User: The target is the head-to-tail stopper.

Target sequence: MSDQRSRVLAGVTRALAEVGEDLTVSRTVTTPNPSNPTLPGVTETTVHSCRGYVYPLEKWDPSTMTRNTVTMVIMDTKSFDPPFVPERGDVVTDGRGREYRLLDRQNPRLLGDDMAFIHPTGAA

Starting binder: SDYYDVDITKSVENARFDDRGVAIITVPADDPSRPRVRVDPDIRVLFVIPYEDDDGPAFVIILRR

Predicted structure:
């Protein structure tokens, strides 16, 4: 069982080394001004590098009878520097400077472990 | 080996390959046996990520043409 998870993780790393690119993931947190809460808060942004790939995925929506294309991001879980787990609301930037806001995760899991980080994205 | 027996011909027909010939698709598992990739000879399967979601087994598949 653990051998399969290790093989899958290694396979994701090999595939993204071949076809992926270096991405950055940023998270922004705004803290209220403690001296005057009516003023805009303090904004802090952290940045993490990773290996990943941005790709389109077609999804059929039976409730609206439409075919929608969603921009997806797959990221190598072991490639983050510093170590990091992306979440909804984080922003991915590709090598061309295009920005993608992460939506709720759709990570593939085996035996409770994420094999890759996968998110649909929206406009940043 | 790590291969699963799945016919992905229809999913590949709808895949969107980039200018380097790379595509990623997500395929629900209709066949519970091992996936078998049957595609155009110009398409290579780089890796298959097997996983389970609430609707049963599924695959994320990384392709190169």
């Amino acid at each position: 069982m653990s051998d399969q998870r290790s093989r899958v993780l290694a396979g994701v790393t090999r595939a993204l080394a071949e076809v992926g690119e270096d991405l950055t993931v940023s998270r922004t947190v705004t803290t209220p001004n403690p001296s005057n809460p009516t003023l805009p808060g303090v904004t802090e942004t952290t940045v993490h590098s990773c290996r990943g790939y941005v790709y389109p995925l077609e999804k059929w929506d039976p409730s609206t009878m439409t075919r929608n294309t969603v921009t997806m991001v797959i990221m190598d879980t072991k490639s983050f520097d510093p170590p990091f787990v992306p979440e909804r609301g984080d922003v991915v930037t590709d090598g061309r400077g295009r920005e993608y806001r992460l939506l709720d995760r759709q990570n593939p899991r085996l035996l409770g472990d994420d094999m890759a980080f996968i998110h649909p994205t929206g406009a940043a | 080996s790590d291969y699963y027996d799945v016919d992905i011909t229809k999913s590949v027909e709808n895949a969107r390959f980039d200018d380097r010939g790379v595509a990623i698709i997500t395929v629900p598992a209709d066949d519970p046996s091992r996936p078998r990739v049957r595609v155009d000879p110009d398409i290579r399967v780089l890796f298959v990520i097997p996983y389970e979601d609430d609707d049963g087994p599924a695959f994320v598949i990384i392709l190169r043409r």

All structures and binding effects here are model predictions, so experiments might show something different.

The first variant is I24M+R44A. Binder I24 rests against target Y53 and Y55, and binder R44 forms a salt bridge with target E18. What happens?

Model: Computed binding goes down sharply, and no reliable pose emerges. Alanine cannot pair with E18, and flexible methionine may fit the tyrosines less well, but either could be responsible.

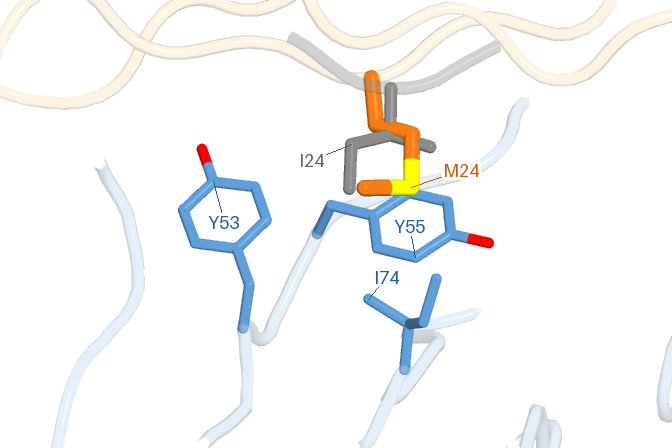
I24M near target Y53, Y55 and I74, with the old side chain gray, the new one orange and target residues blue. Here and below, any dashes link polar atoms that lie close in one sampled model; the text follows the consensus of the predictions, so the two can differ.

User: And D18N+E52Q? Binder D18 hydrogen-bonds to target Y53, while E52 just grazes target R109.

Model: The pair is computed to be unfavorable, with the binder's placement uncertain. Both mutations remove a negative charge, and neutral asparagine may accept the tyrosine's hydrogen bond more weakly.

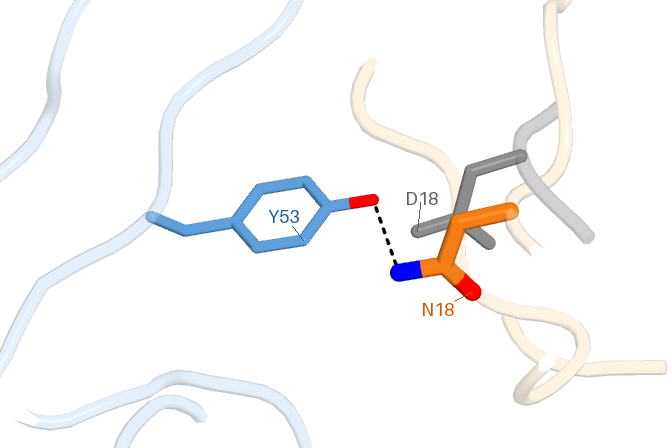
D18N beside target Y53.

User: In I49F+R64F, the isoleucine contacts target V12 and P108, and the arginine pairs with target E18.

Model: This is computed to be strongly unfavorable, without a dependable pose. A ring at binder position 49 may crowd the hydrophobic surface, while one at 64 gives up the charge pairing.

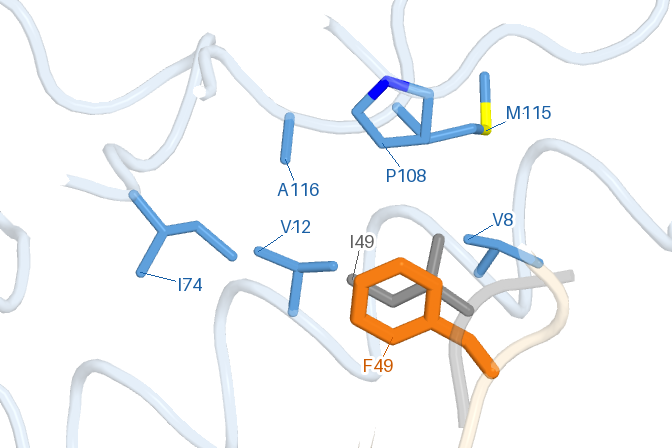
I49F among target V8, V12, I74, P108, M115 and A116.

User: What about R20Y+R64L? Binder R20 hydrogen-bonds to the backbone of target V19, and R64 has its bridge to E18.

Model: Computed binding falls a long way, and the complex is unresolved. Two positive charges disappear near the end of the target helix, where arginines plausibly suit the glutamate and exposed backbone.

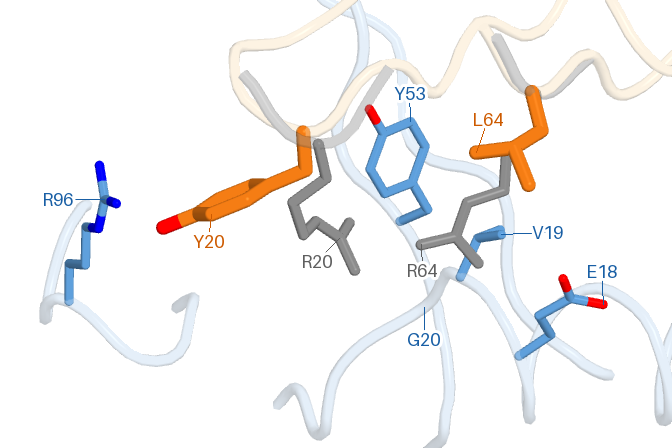
R20Y+R64L laid onto the earlier design's pose, near target E18, V19, G20, Y53 and R96.

User: Next is L46F+V60A. The leucine lies against target E18 and V19, and the valine against target I118.

Model: Computed binding goes down, with no trustworthy arrangement. Phenylalanine could be too bulky against the helix, or alanine too short to reach I118.

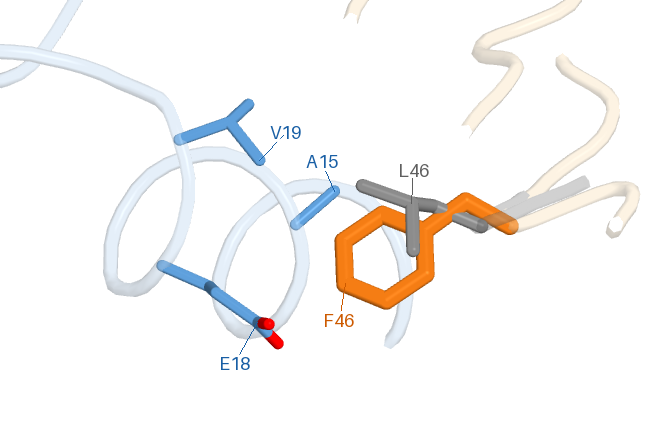
L46F beside target A15, E18 and V19.

User: How does D18E+P50Q+Y51A+I62V fare? In order, the old residues touch target Y53, V8, P108 and A15.

Model: It is computed to be very unfavorable, and the docking is uncertain. Lengthening the aspartate may misplace its hydrogen bond, while the other mutations shrink or replace nonpolar contacts. Their effects cannot be separated.

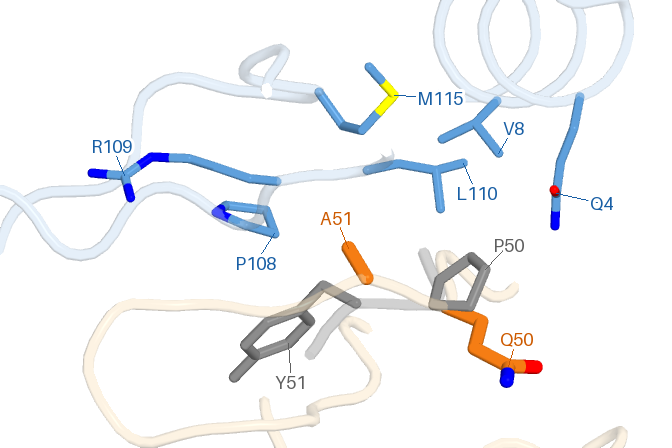
Y51A and P50Q near target Q4, V8, P108, R109, L110 and M115.

User: Take R16Y+I24L. Binder R16 touches target P56, forms a salt bridge with E58 and hydrogen-bonds to T69. Binder I24 meets target Y53 and Y55.

Model: Computed binding is about unchanged, so the starting design remains the current lead. Binder Y16 keeps only the P56 contact, while L24 holds both tyrosines and adds target I74. Either the arginine's polar contacts matter little or the leucine compensates.

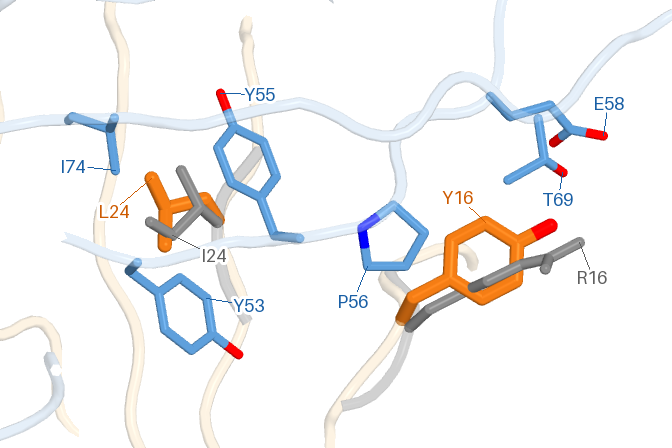
R16Y+I24L with target Y53, Y55, P56, E58, T69 and I74.

User: And R16N+E52M, changing that same arginine and the glutamate that brushes target R109?

Model: The pair is computed to be roughly neutral and is not kept. Binder N16 touches only target P56, and M52 still skims R109. With no added contact to compensate, the bridge to E58 looks dispensable.

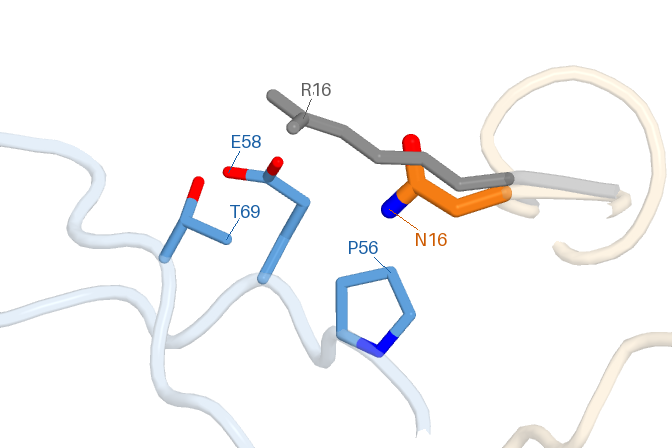
R16N near target P56, E58 and T69.

User: Consider D2W+V22L. Binder D2 pairs with target R7. Binder V22 contacts target V19 and Y53, with a backbone hydrogen bond to the latter.

Model: Computed binding drops, and no clear pose is found. Tryptophan forfeits the salt bridge, and the longer leucine might push the binder's strand away from Y53.

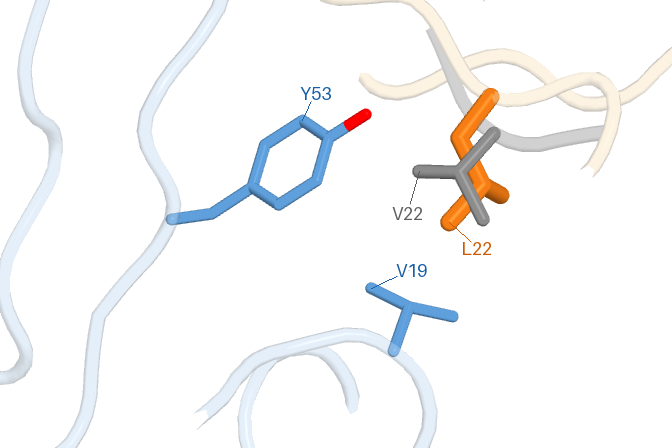
V22L beside target V19 and Y53.

User: What of D18N+I24V+L46H+I62K? On the target, these positions meet Y53, the tyrosine pair, E18 and V19, and A15, respectively.

Model: The set is computed to be highly unfavorable, leaving the binding mode unsettled. Histidine and lysine put polar groups where hydrophobic side chains met the helix, a plausible cost, though no mutation is isolated.

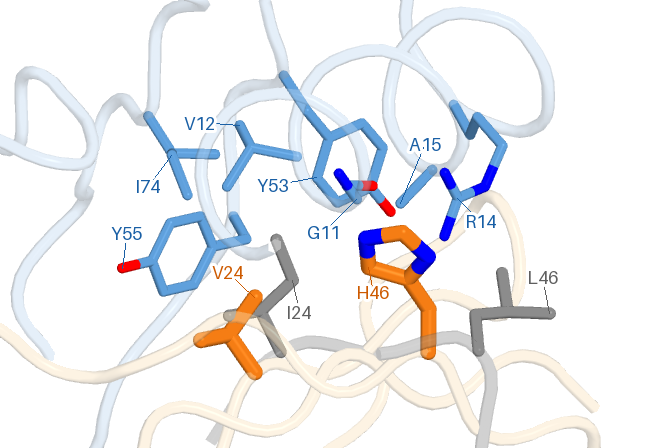
L46H and I24V laid onto the earlier design's pose, near target G11, V12, R14, A15, Y53, Y55 and I74.

User: Now I24V+Y51K. The isoleucine sits against target Y53 and Y55, and binder Y51 against target P108.

Model: Computed binding goes up, making this the current lead. Binder V24 keeps both tyrosines and K51 keeps P108, while R16 loses its hydrogen bond to target T69. The contacts don't explain the gain, but neither position appears to need its former bulk.

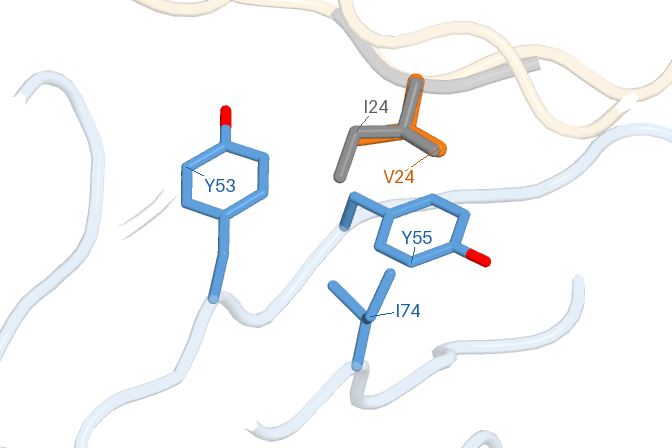
I24V near target Y53, Y55 and I74.

User: On that lead, what does R16W+V22R do? Binder R16 still touches target P56 and E58, and V22 lies against target V19 and Y53.

Model: Computed binding goes down steeply, with no credible pose. Since position 16 tolerated other residues, the likelier cause is a long, charged arginine in valine's hydrophobic spot, although tryptophan may contribute.

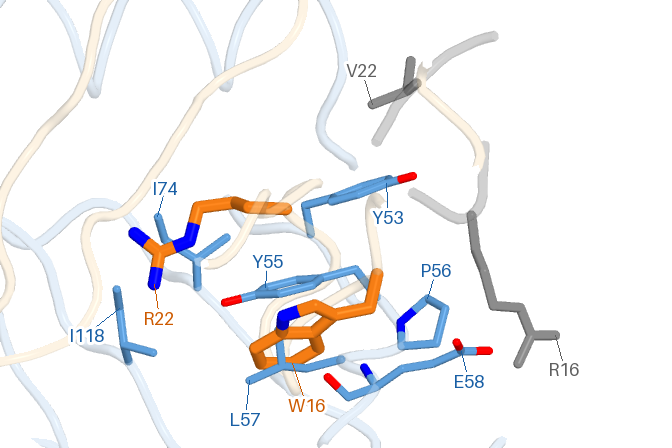
V22R+R16W laid onto the earlier design's pose, with target Y53, Y55, P56, L57, E58, I74 and I118.

User: And Y3F+R20F? Binder Y3 has no lasting target contact, and R20 bonds to the backbone of target V19.

Model: This is computed to be markedly unfavorable, and the placement is unreliable. Phenylalanine's side chain cannot donate a hydrogen bond. Both variants with a ring at 20 fare badly, suggesting the arginine matters, though each has a second mutation.

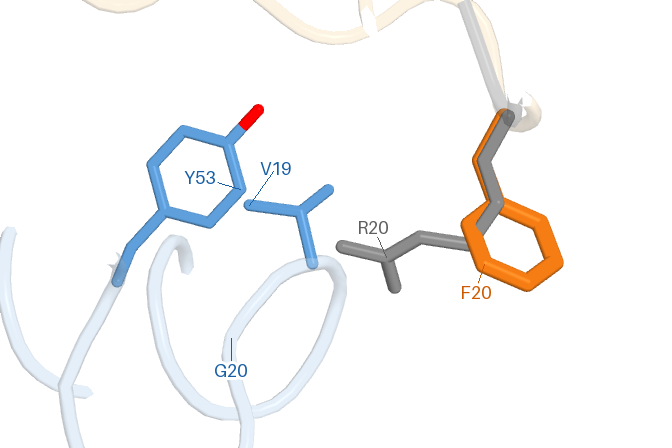
R20F near target V19, G20 and Y53.

User: Next comes T26D+R44Y+L46V+I49L. Binder T26 makes no consistent contact, R44 pairs with target E18, L46 touches E18 and V19, and I49 meets V12 and P108.

Model: Computed binding plunges, and no definite complex forms in the prediction. Losing a bridge to E18 while reshaping two hydrophobic contacts on the same strand could account for it.

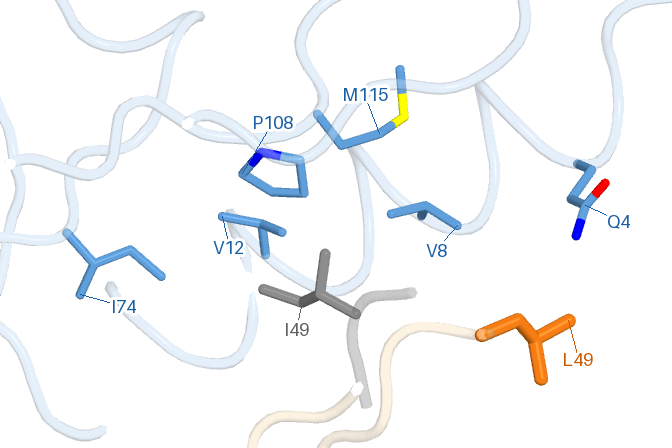
I49L laid onto the earlier design's pose, among target Q4, V8, V12, I74, P108 and M115.

User: What about D18I+K51F? The aspartate hydrogen-bonds to target Y53, and the lysine touches target P108.

Model: They are computed to be unfavorable. Binder I18 lies against target Y53 and P56, and F51 against P108. Elsewhere, binder I49 gains target M115 and L46 loses E18. Nonpolar contact may be a poor substitute for the hydrogen bond, or position 51 may prefer lysine to a ring.

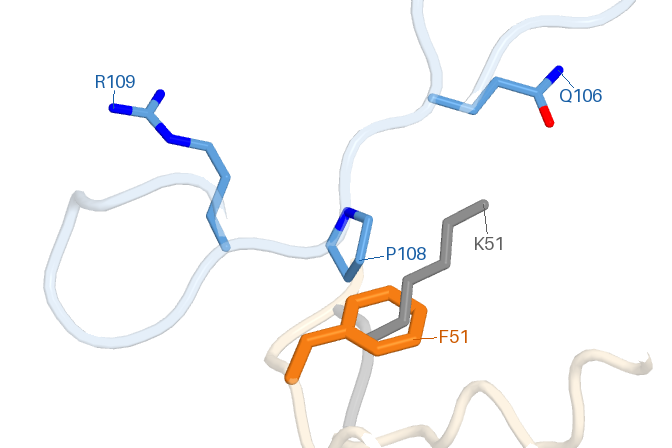
K51F beside target Q106, P108 and R109.

User: Take V24F+R44H+P50V+K51Q. On the target, the old residues meet Y53 and Y55, E18, V8 and L110, and P108, respectively.

Model: Computed binding goes down heavily, with the pose in doubt. Phenylalanine may crowd the tyrosines, and the shorter, mostly neutral histidine is probably a poor partner for E18.

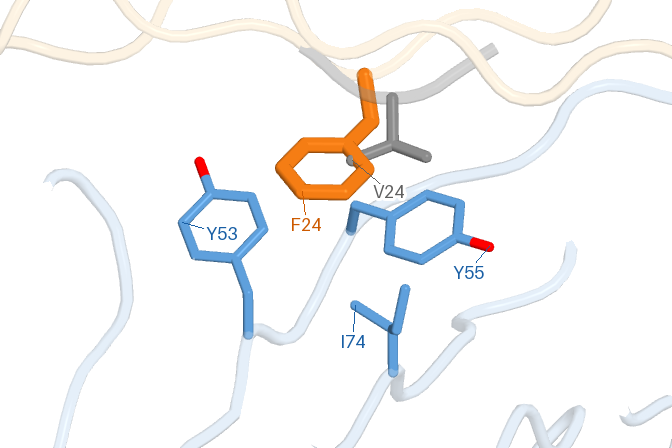
V24F near target Y53, Y55 and I74.

User: How about F47A+F59Y? Binder F47 covers target V8, G11 and V12, while F59 has no regular target contact.

Model: The pair is computed to be favorable and becomes the current lead. Binder A47 only skims target G11, V12 and A15, Y59 makes no stable contact, and L46 now reaches A15. Removing the ring may let the helix settle closer, though Y59 could help indirectly.

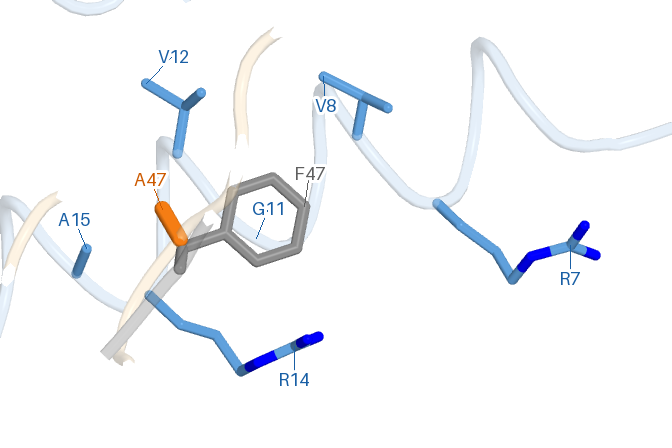
F47A beside target R7, V8, G11, V12, R14 and A15.

User: And T26N+D30P+R34I+I49V? Binder T26 brushes target L57, D30 and R34 have no persistent contacts, and I49 now touches target V8, V12 and M115.

Model: Computed binding goes up, and all four are kept. Binder N26 sits more firmly against target L57, and I34 meets Q4, V8 and L111. Binder P30 has no settled contact, while V49 lightly touches target V8, V12, M115 and A116. The new hydrophobic contact at 34 is a plausible contributor, but credit cannot be assigned.

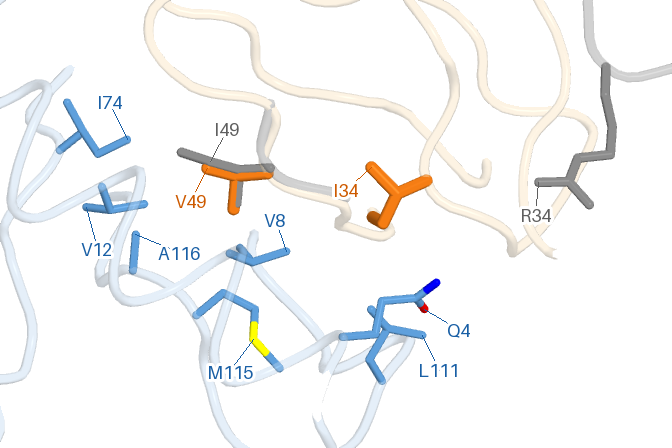
I49V and R34I among target Q4, V8, V12, I74, L111, M115 and A116.

User: Which design is best overall?

Model: That last one, carrying I24V+T26N+D30P+R34I+F47A+I49V+Y51K+F59Y. Its computed binding is far above the starting design's, and its interface is predicted with confidence.

Final binder: SDYYDVDITKSVENARFDDRGVAVINVPAPDPSIPRVRVDPDIRVLAVVPKEDDDGPAYVIILRR

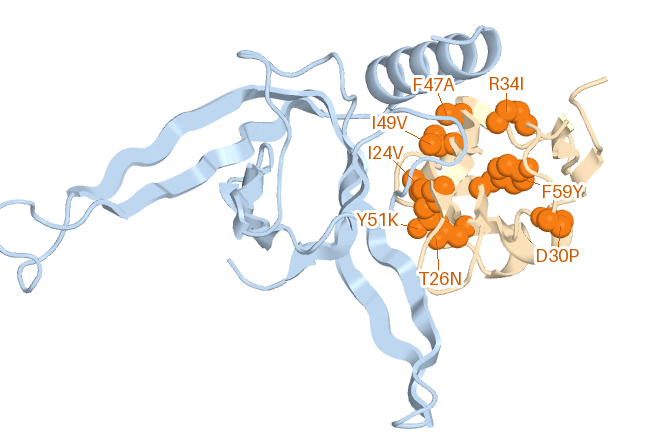
The final complex, with the target pale blue, the binder pale orange and side chains that differ from the start as orange spheres.

User: So what does this target want from a binder?

Model: The predictions favor polar anchors around modest hydrophobic side chains, although mutations always came in groups, so each preference is an inference. The anchors are binder R44 and R64 for target E18, R20 for the backbone of V19, and D18 for Y53. Every variant that replaced one lowered computed binding. The bridge from binder R16 to target E58 seems optional.

For packing, they favor valines at binder 22 and 24 against target V19, Y53 and Y55, leucine at 46 against A15, E18 and V19, and valine at 60 against I118. Binder I34 and P50 cover the patch formed by target V8, L110 and L111, while N26 meets L57. Small residues at binder 47 and 49 appear to suit the helix face around target V12, and lysine serves at 51.

The things to avoid are removing the anchors, putting rings at binder 24, 46 or 49, and placing polar or charged side chains at 22, 46 or 62.